# Mutating a minibinder against a Streptomyces anti-sigma factor antagonist

The target was an anti-sigma factor antagonist from Streptomyces, a kind of protein that helps regulate bacterial transcription.

Target sequence: MPPHHGARPRPLPSEQTAATADISVVSLHGAIDHHTVDDLSDTLLFPRGTAAARTVINLSAVTFIDSSGINAFITAHHAAQRAGGWLRLAGPIEPVLRVIQIVGLDEIMGCYPSTRRALAA

The binder was an 82-residue minibinder with this starting sequence: RIRREEARVRFRREPDGTLTLTLTSPRGTRTARDVAPARTPRGGYVVAAPFHNILFRRVEELSPLLAGPPEVEEEVEFFDLQ

In silico complex, binder last:
């Protein structure tokens, strides 16, 4: 039996690690679109453990992003700002980077070629 | 594929600071709620409406929308992510 897709959005697999005492890394996998964006929003706005106001989002395994995903990142950016922190993007592959640049998201939050670079900023 | 298009969009500022967008084009009318605008360091705004694979480009002229009357109608570029 196929699962019911209309009542619950699809998961967006993620891992979260503490890169430092004050900075966490959230690594996302797969497509960020209207099917997965609610799970993304839950991950970004309700982090597990002690909430870090400073987060690097590792996009290296993200294959696609649309306007739903961009809006979710903008919403998470505002939440980080309210908490005195920040949100940084790391490692987007070329198709994803192109979307980020076309909409101007890289003017809102830092966008770096790697997680290492985002952490050193 | 990214297609650049222009459309007339009505922007309504909600009390919580989010926007409600209504896009009208030859392909029909769409409305998106809970859109979060973000101010750029240069004074413009980034607005990404979840219109299912449609993106709006940064629009510097949205500053009057966010500071002025609650509704403004503008011609804006948007990108269709086919």
């Amino acid at each position: 039996m196929p699962p019911h897709h209309g009542a619950r959005p699809r998961p967006l697999p993620s891992e979260q690690t503490a890169a430092t005492a004050d900075i966490s890394v959230v690594s996302l996998h797969g497509a960020i679109d209207h099917h997965t964006v609610d799970d993304l929003s839950d991950t970004l706005l309700f982090p597990r453990g002690t909430a870090a106001a400073r987060t690097v989002i590792n996009l290296s395994a993200v294959t696609f992003i649309d306007s739903s995903g961009i809006n979710a990142f903008i919403t998470a950016h505002h939440a980080a700002q309210r908490a005195g922190g920040w949100l940084r993007l790391a490692g987007p592959i070329e198709p994803v980077l192109r979307v980020i640049q076309i909409v101007g998201l890289d003017e809102i939050m830092g966008c770096y070629p790697s997680t290492r670079r985002a952490l050193a900023a | 594929r990214i297609r650049r298009e222009e459309a007339r969009v009505r922007f309504r500022r909600e009390p919580d600071g989010t926007l409600t967008l209504t896009l009208t084009s030859p392909r029909g009318t769409r409305t998106a709620r809970d859109v979060a605008p973000a101010r750029t360091p240069r004074g413009g705004y980034v607005v990404a409406a979840p219109f299912h694979n449609i993106l709006f480009r940064r629009v510097e002229e949205l500053s009057p929308l966010l500071a002025g009357p609650p509704e403004v109608e503008e011609e804006v570029e948007f990108f269709d992510l086919q």

The site on the target was mostly helical. It combined polar residues, including Asp66, Ser67, Ser68, Asn71, His78 and Glu107, with hydrophobic ones, including Ile70, Ile74, Val99, Ile102, Val103 and Ile108. All structures and effects described here were predicted by a model and, though plausible, were not verified by experiment.

Each design was made from the running best, which at first was the starting binder.

1. Binder loop residues Ala49 and Asn53 were mutated to Tyr and His, respectively. Ala49 had made a backbone hydrogen bond to target Ser67, while Asn53 had only grazed target Phe64, Asp66 and Ser67. The variant was predicted to bind more weakly than the running best. The model could not place it reliably. The bulky tyrosine may have crowded the loop, but this design could not separate the two mutations.

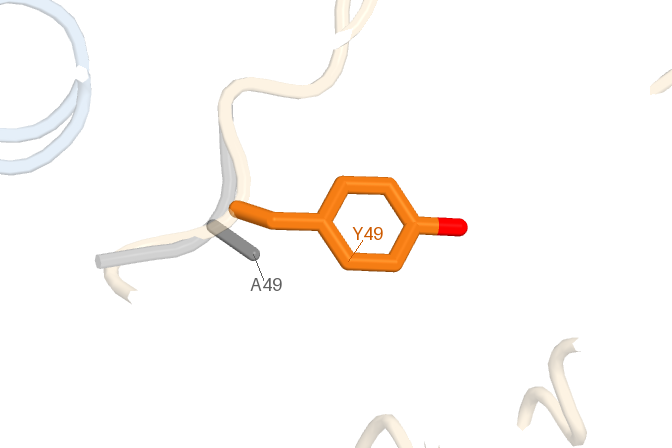
Ala49 to Tyr, with the old side chain gray and the new one orange; target residues, blue in these close-ups, were too distant to draw. Each close-up shows one of several predicted models, with close polar atoms joined by dashes; the text goes by what most predictions agree on, which may be fewer bonds.

2. Binder Pro37, a strand residue with a backbone hydrogen bond to target His78, was mutated to Ala. The call was that predicted binding went up sharply, and this became the running best. The His78 bond remained. Binder Ala36 traded its backbone bond to target Asn71 for packing against Asn71 and Ile74, and binder Ala48 gained a backbone bond to that asparagine. Removing the rigid proline ring probably let the strand settle against the helix.

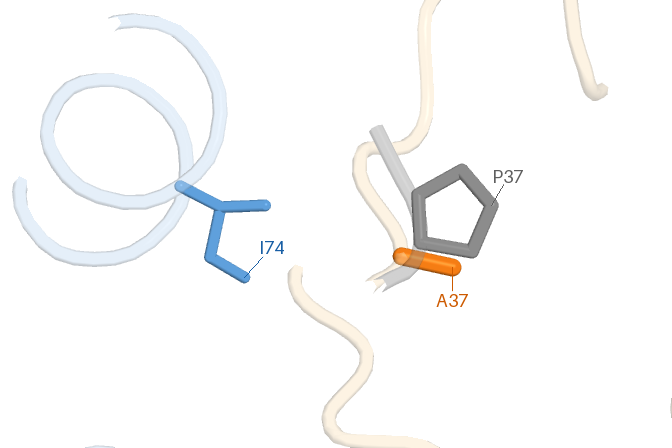
Pro37 to Ala, beside target Ile74.

3. Binder Ala49, whose backbone had bonded to target Ser67, was mutated to Leu. With this change, modelled binding fell far below that of the running best. No dependable bound arrangement emerged, so contacts could not explain the drop, although the loop may have had little room for a larger side chain.

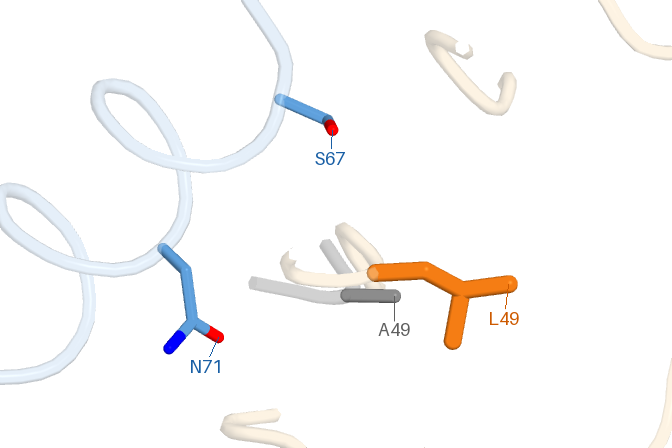
Ala49 to Leu, with target Ser67 and Asn71.

4. This design combined Thr18 to Ser and Ala36 to Ser in the binder's strands. Thr18 had made no lasting target contact, whereas Ala36 had rested against target Asn71 and Ile74. Predicted binding deteriorated versus the running best. Ser36 kept both contacts and added a hydrogen bond to target Asn71. That bond may not have repaid the cost of stripping water from the hydroxyl, though Ser18 could also have contributed.

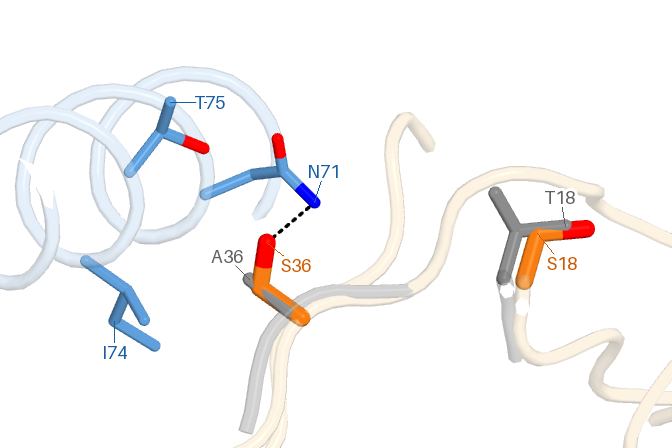
Ala36 to Ser and Thr18 to Ser, with target Asn71, Ile74 and Thr75.

5. Binder His52, a loop residue lying against target His34, was mutated to Ser. The modelled complex appeared about as stable as the running best, and the mutation was not kept. Serine still touched target His34, suggesting that the contact did not require a ring on the binder's side.

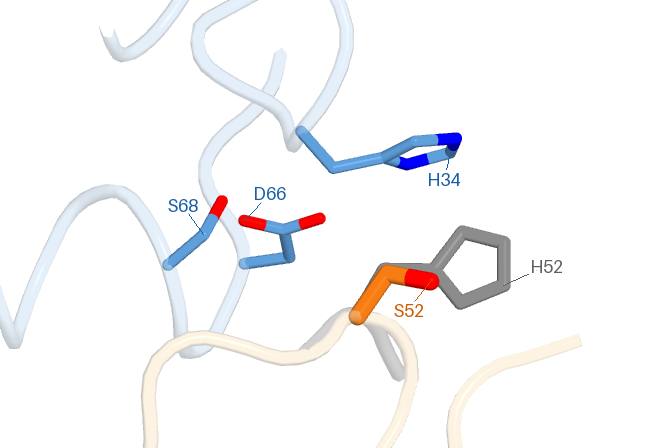
His52 to Ser, near target His34, Asp66 and Ser68.

6. Binder Ile54, a strand residue with a backbone hydrogen bond to target Ser67, was mutated to Phe. In the model, this left the binder worse at binding the target. The Ser67 bond survived, but binder Ala48 lost its bond and packing with target Asn71, and binder Ala36 reverted from packing against that residue to a backbone bond. The larger ring perhaps shifted how the strands sat.

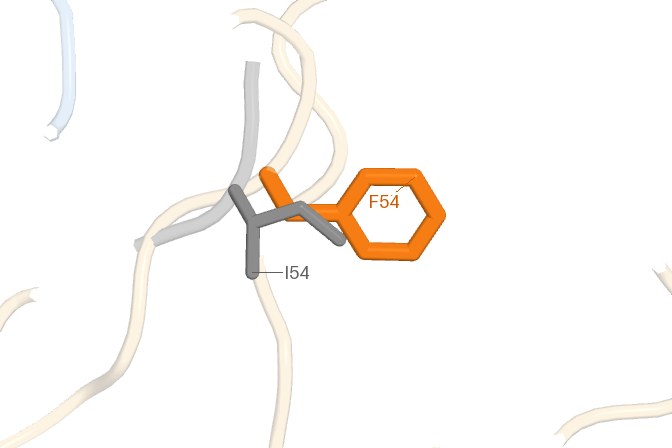
Ile54 to Phe, with no target residue near enough to draw.

7. Binder Leu55 was mutated to Ser. From its strand, the leucine had reached target Ser67, Val99 and Val103. The variant was expected to show weaker binding than the running best. Of those partners, serine retained only Val103. Binder Arg57 and Leu81 picked up contacts with target Ile102 and Val99, respectively, but these apparently could not replace the leucine's cover over the hydrophobic patch.

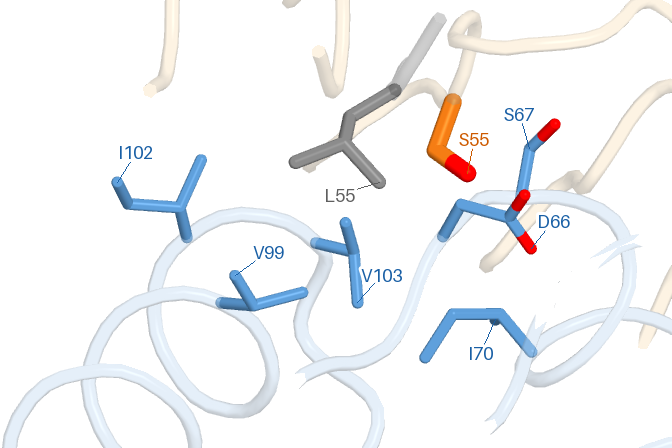
Leu55 to Ser, among target Ser67, Ile70, Val99, Ile102 and Val103.

8. Binder Asp34, a loop residue whose backbone had bonded to target Asn71, was mutated to Ser. The computed verdict was that binding went down. Ser34 only brushed the asparagine, and binder Ala48 also lost its bond to it, while binder Ala36 regained one. The aspartate may have helped hold the loop in a shape suited to this polar contact.

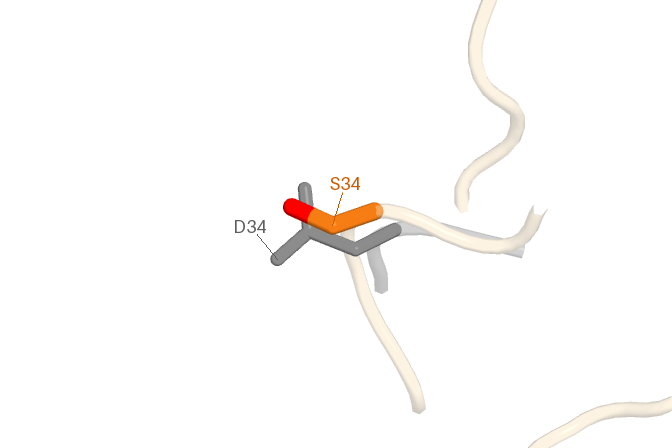
Asp34 to Ser, with no target residue within drawing range.

9. Three binder mutations came together: Ile2 to Arg, Ala36 to Arg and His52 to Asp. Ile2 had touched target Ile102, Ala36 target Asn71 and Ile74, and His52 target His34. With all three, predicted binding was far below the running best, and the model found no trustworthy placement. Long, charged arginines beside hydrophobic residues were a plausible cause, but no single mutation could be blamed.

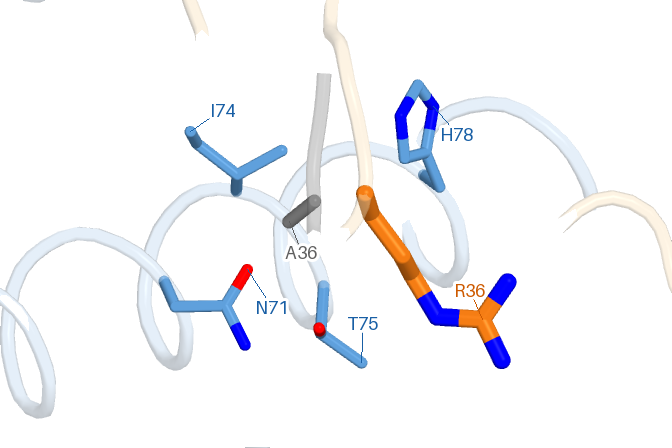
Ala36 to Arg, with target Asn71, Ile74, Thr75 and His78.

10. Binder Arg39, a strand residue in marginal contact with target Ile108, was mutated to Ile. Modelled binding deteriorated greatly versus the running best. The binder's position became uncertain, and the arginine's slight contact did not explain so large a loss.

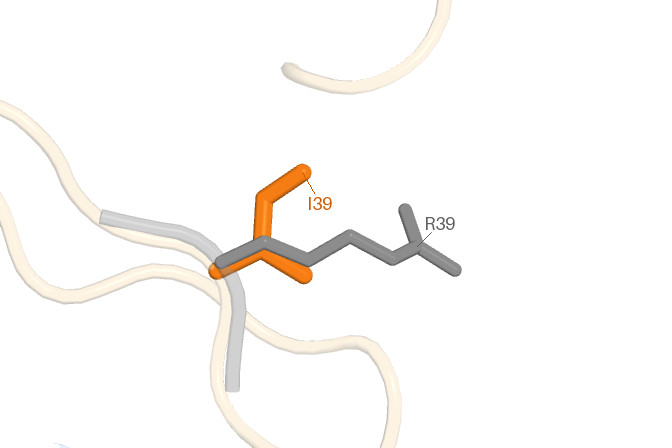
Arg39 to Ile, with no target residue close enough to show.

11. Binder Asn53, which had skimmed target Asp66, was mutated to His, this time alone. The predicted complex appeared less stable than the running best. His53 made only glancing contact with target Asp66 and Ser67. The contacts around target Asn71 rearranged as in design 6, suggesting an indirect effect on the seating of the binder.

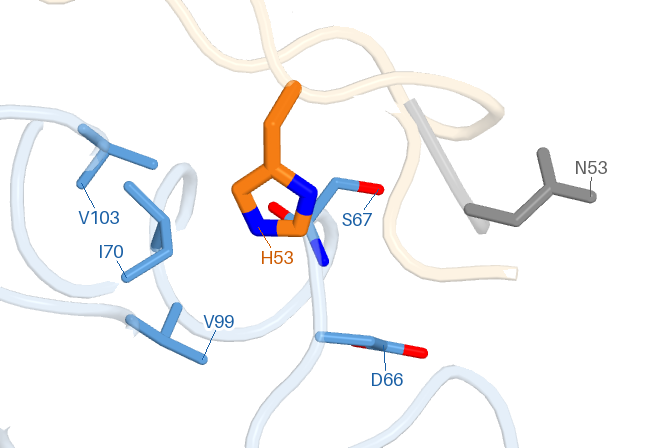
Asn53 to His, with the old binder laid onto the new pose, near target Asp66, Ser67, Ile70, Val99 and Val103.

12. Binder His52, still against target His34, was mutated to Pro. In the model, the binder was left no better or worse at binding, so the running best stood. Proline kept the His34 contact, while binder Asn53 gained a backbone bond to target Asp66 and binder Leu55 lost contact with target Ser67. Position 52 seemed to tolerate quite different side chains.

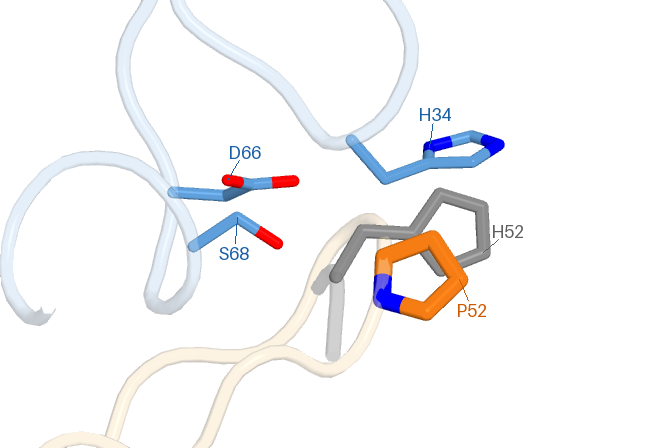
His52 to Pro, near target His34, Asp66 and Ser68.

13. Binder Glu74, a strand residue without persistent target contact, was mutated to Val. The variant was predicted to bind more strongly and became the running best. Val74 also stayed off the target, but binder Val46 gained packing against target Ile74, and binder Leu81 lost contact with target Asp66. Valine favors strands, so it may have helped by steadying the binder's fold.

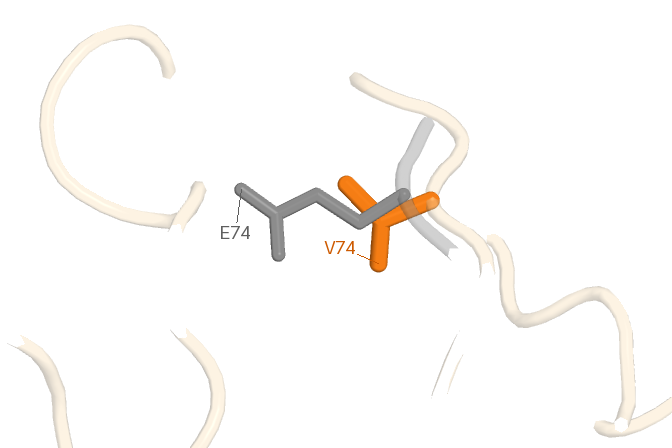
Glu74 to Val, with no target residue near enough to appear.

14. This design paired Ala37 to Gln with Phe51 to Gly on the binder. Ala37 had made a backbone bond to target His78, and Phe51, in a loop, had lightly touched target Ser67 and Ser68. The call was that predicted binding rose, and both mutations were carried forward. Gln37 kept the His78 bond, and Gly51 formed a backbone bond to target Ser68. Binder Pro50 came to rest on target Asn71, while binder His52 left target His34. Glycine's flexibility may have let the loop approach the helix, though neither mutation was tested alone.

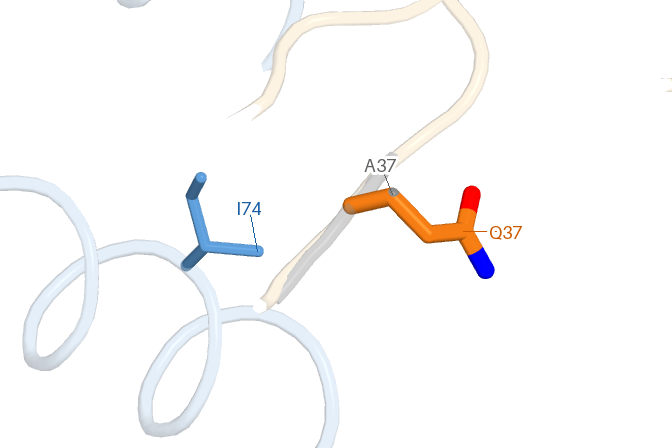
Ala37 to Gln, beside target Ile74.

15. Binder Ala36, nestled against target Asn71 and Ile74, was mutated to Ser by itself. Computed binding was down against the running best. Serine hydrogen-bonded to target Asn71 but now packed only against Ile74. As in design 4, an added bond brought no benefit, possibly because a hydroxyl was costly beside the isoleucine.

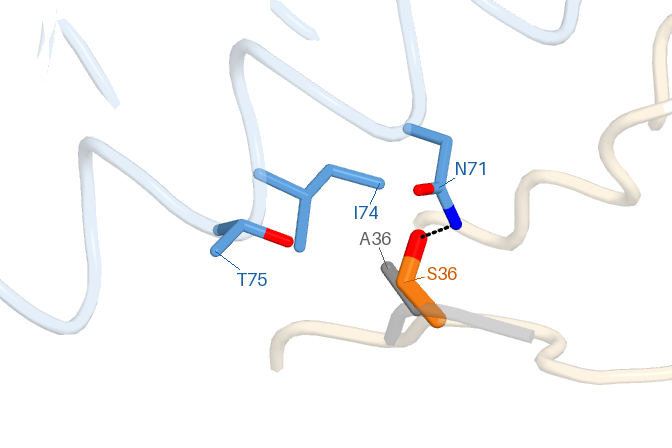
Ala36 to Ser, with target Asn71, Ile74 and Thr75.

16. Binder Ala49, with its backbone bond to target Ser67, was mutated to Leu in the loop that now contained Gly51. Predicted binding deteriorated versus the running best, though less severely than in design 3. Leu49 kept the bond, but binder Asp34 lost its bond to target Asn71, and binder Arg42 lost its packing against target Glu107. Despite some new contacts with target Ser67, accommodating leucine apparently disturbed the wider interface.

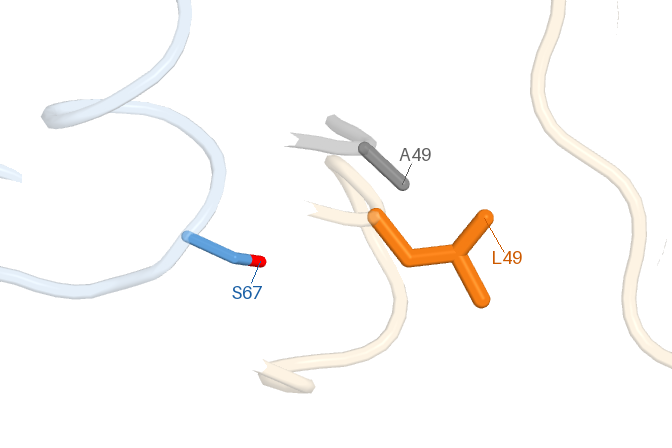
Ala49 to Leu, next to target Ser67.

17. The binder received Ala36 to Ser, His52 to Ser and Leu66 to Phe. Ala36 had lain against target Asn71 and Ile74, His52 had grazed target Ser67, and Leu66, in the binder's helix, had no consistent target contact. The modelled complex appeared more stable than the running best and replaced it. Ser36 hydrogen-bonded to target Asn71, although binder Asp34 and Ala48 lost their bonds to that residue. Ser52 bonded to target Ser67 through both backbone and side chain, and Phe66 remained away from the interface. Neither serine had helped alone, so the gain may have come from Phe66, from Ser52 now having Gly51 beside it, or from the combination.

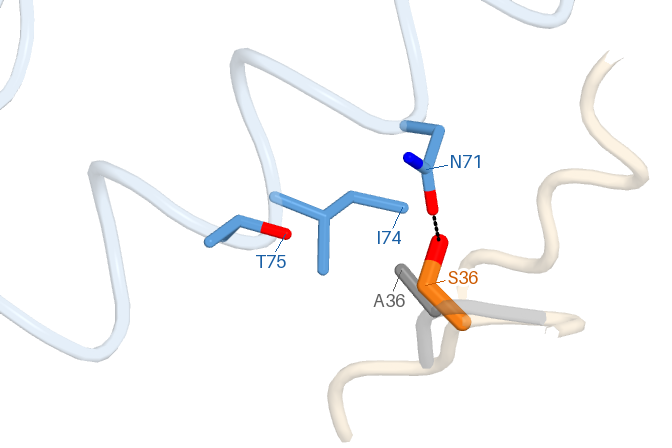
Ala36 to Ser, shown with target Asn71, Ile74 and Thr75.

Design 17 was the best overall, with a confidently modelled interface and far better predicted binding than the start. It carried Ala36 to Ser, Pro37 to Gln (by way of Ala), Phe51 to Gly, His52 to Ser, Leu66 to Phe and Glu74 to Val.

Final sequence: RIRREEARVRFRREPDGTLTLTLTSPRGTRTARDVSQARTPRGGYVVAAPGSNILFRRVEELSPLFAGPPEVEVEVEFFDLQ

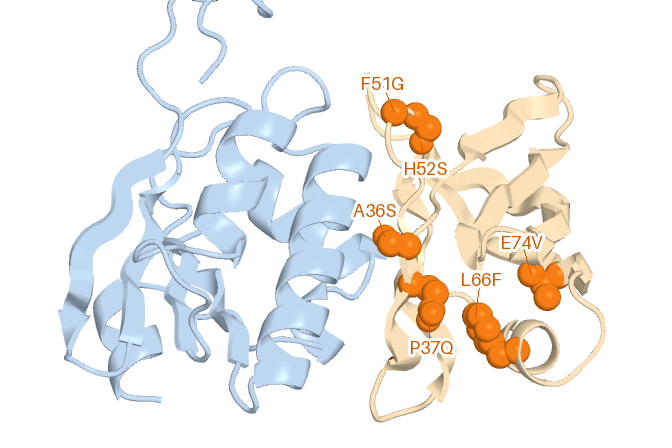
The whole final complex, with the target pale blue, the binder pale orange and the side chains that differ from the start as orange spheres.

Against this target, the predictions favored nonpolar side chains over the hydrophobic surface. Binder Ala38 met target Ile108, Val46 met target Ile74 and Val103, Ala48 met target Ile70, Leu55 met target Val99 and Val103, and Phe79 met target Ile102. Of these, only Leu55 was mutated, and a small polar replacement fared worse. Beside this surface, binder Arg42 formed a salt bridge with target Glu107.

At the polar part of the site, the predictions favored a compact binder loop of Ala49, Pro50, Gly51 and Ser52, which offered hydrogen bonds to target Ser67 and Ser68. They also favored Ala or Gln over Pro at binder position 37, by target His78. At binder position 36, by target Asn71 and Ile74, they favored a small residue, with Ala preferred to Ser when that was the only difference. They argued against enlarging binder Ala49 or Ile54, and against assuming that binder Asp34, Arg39 or Asn53 could be freely replaced because their side chains made little contact with the target.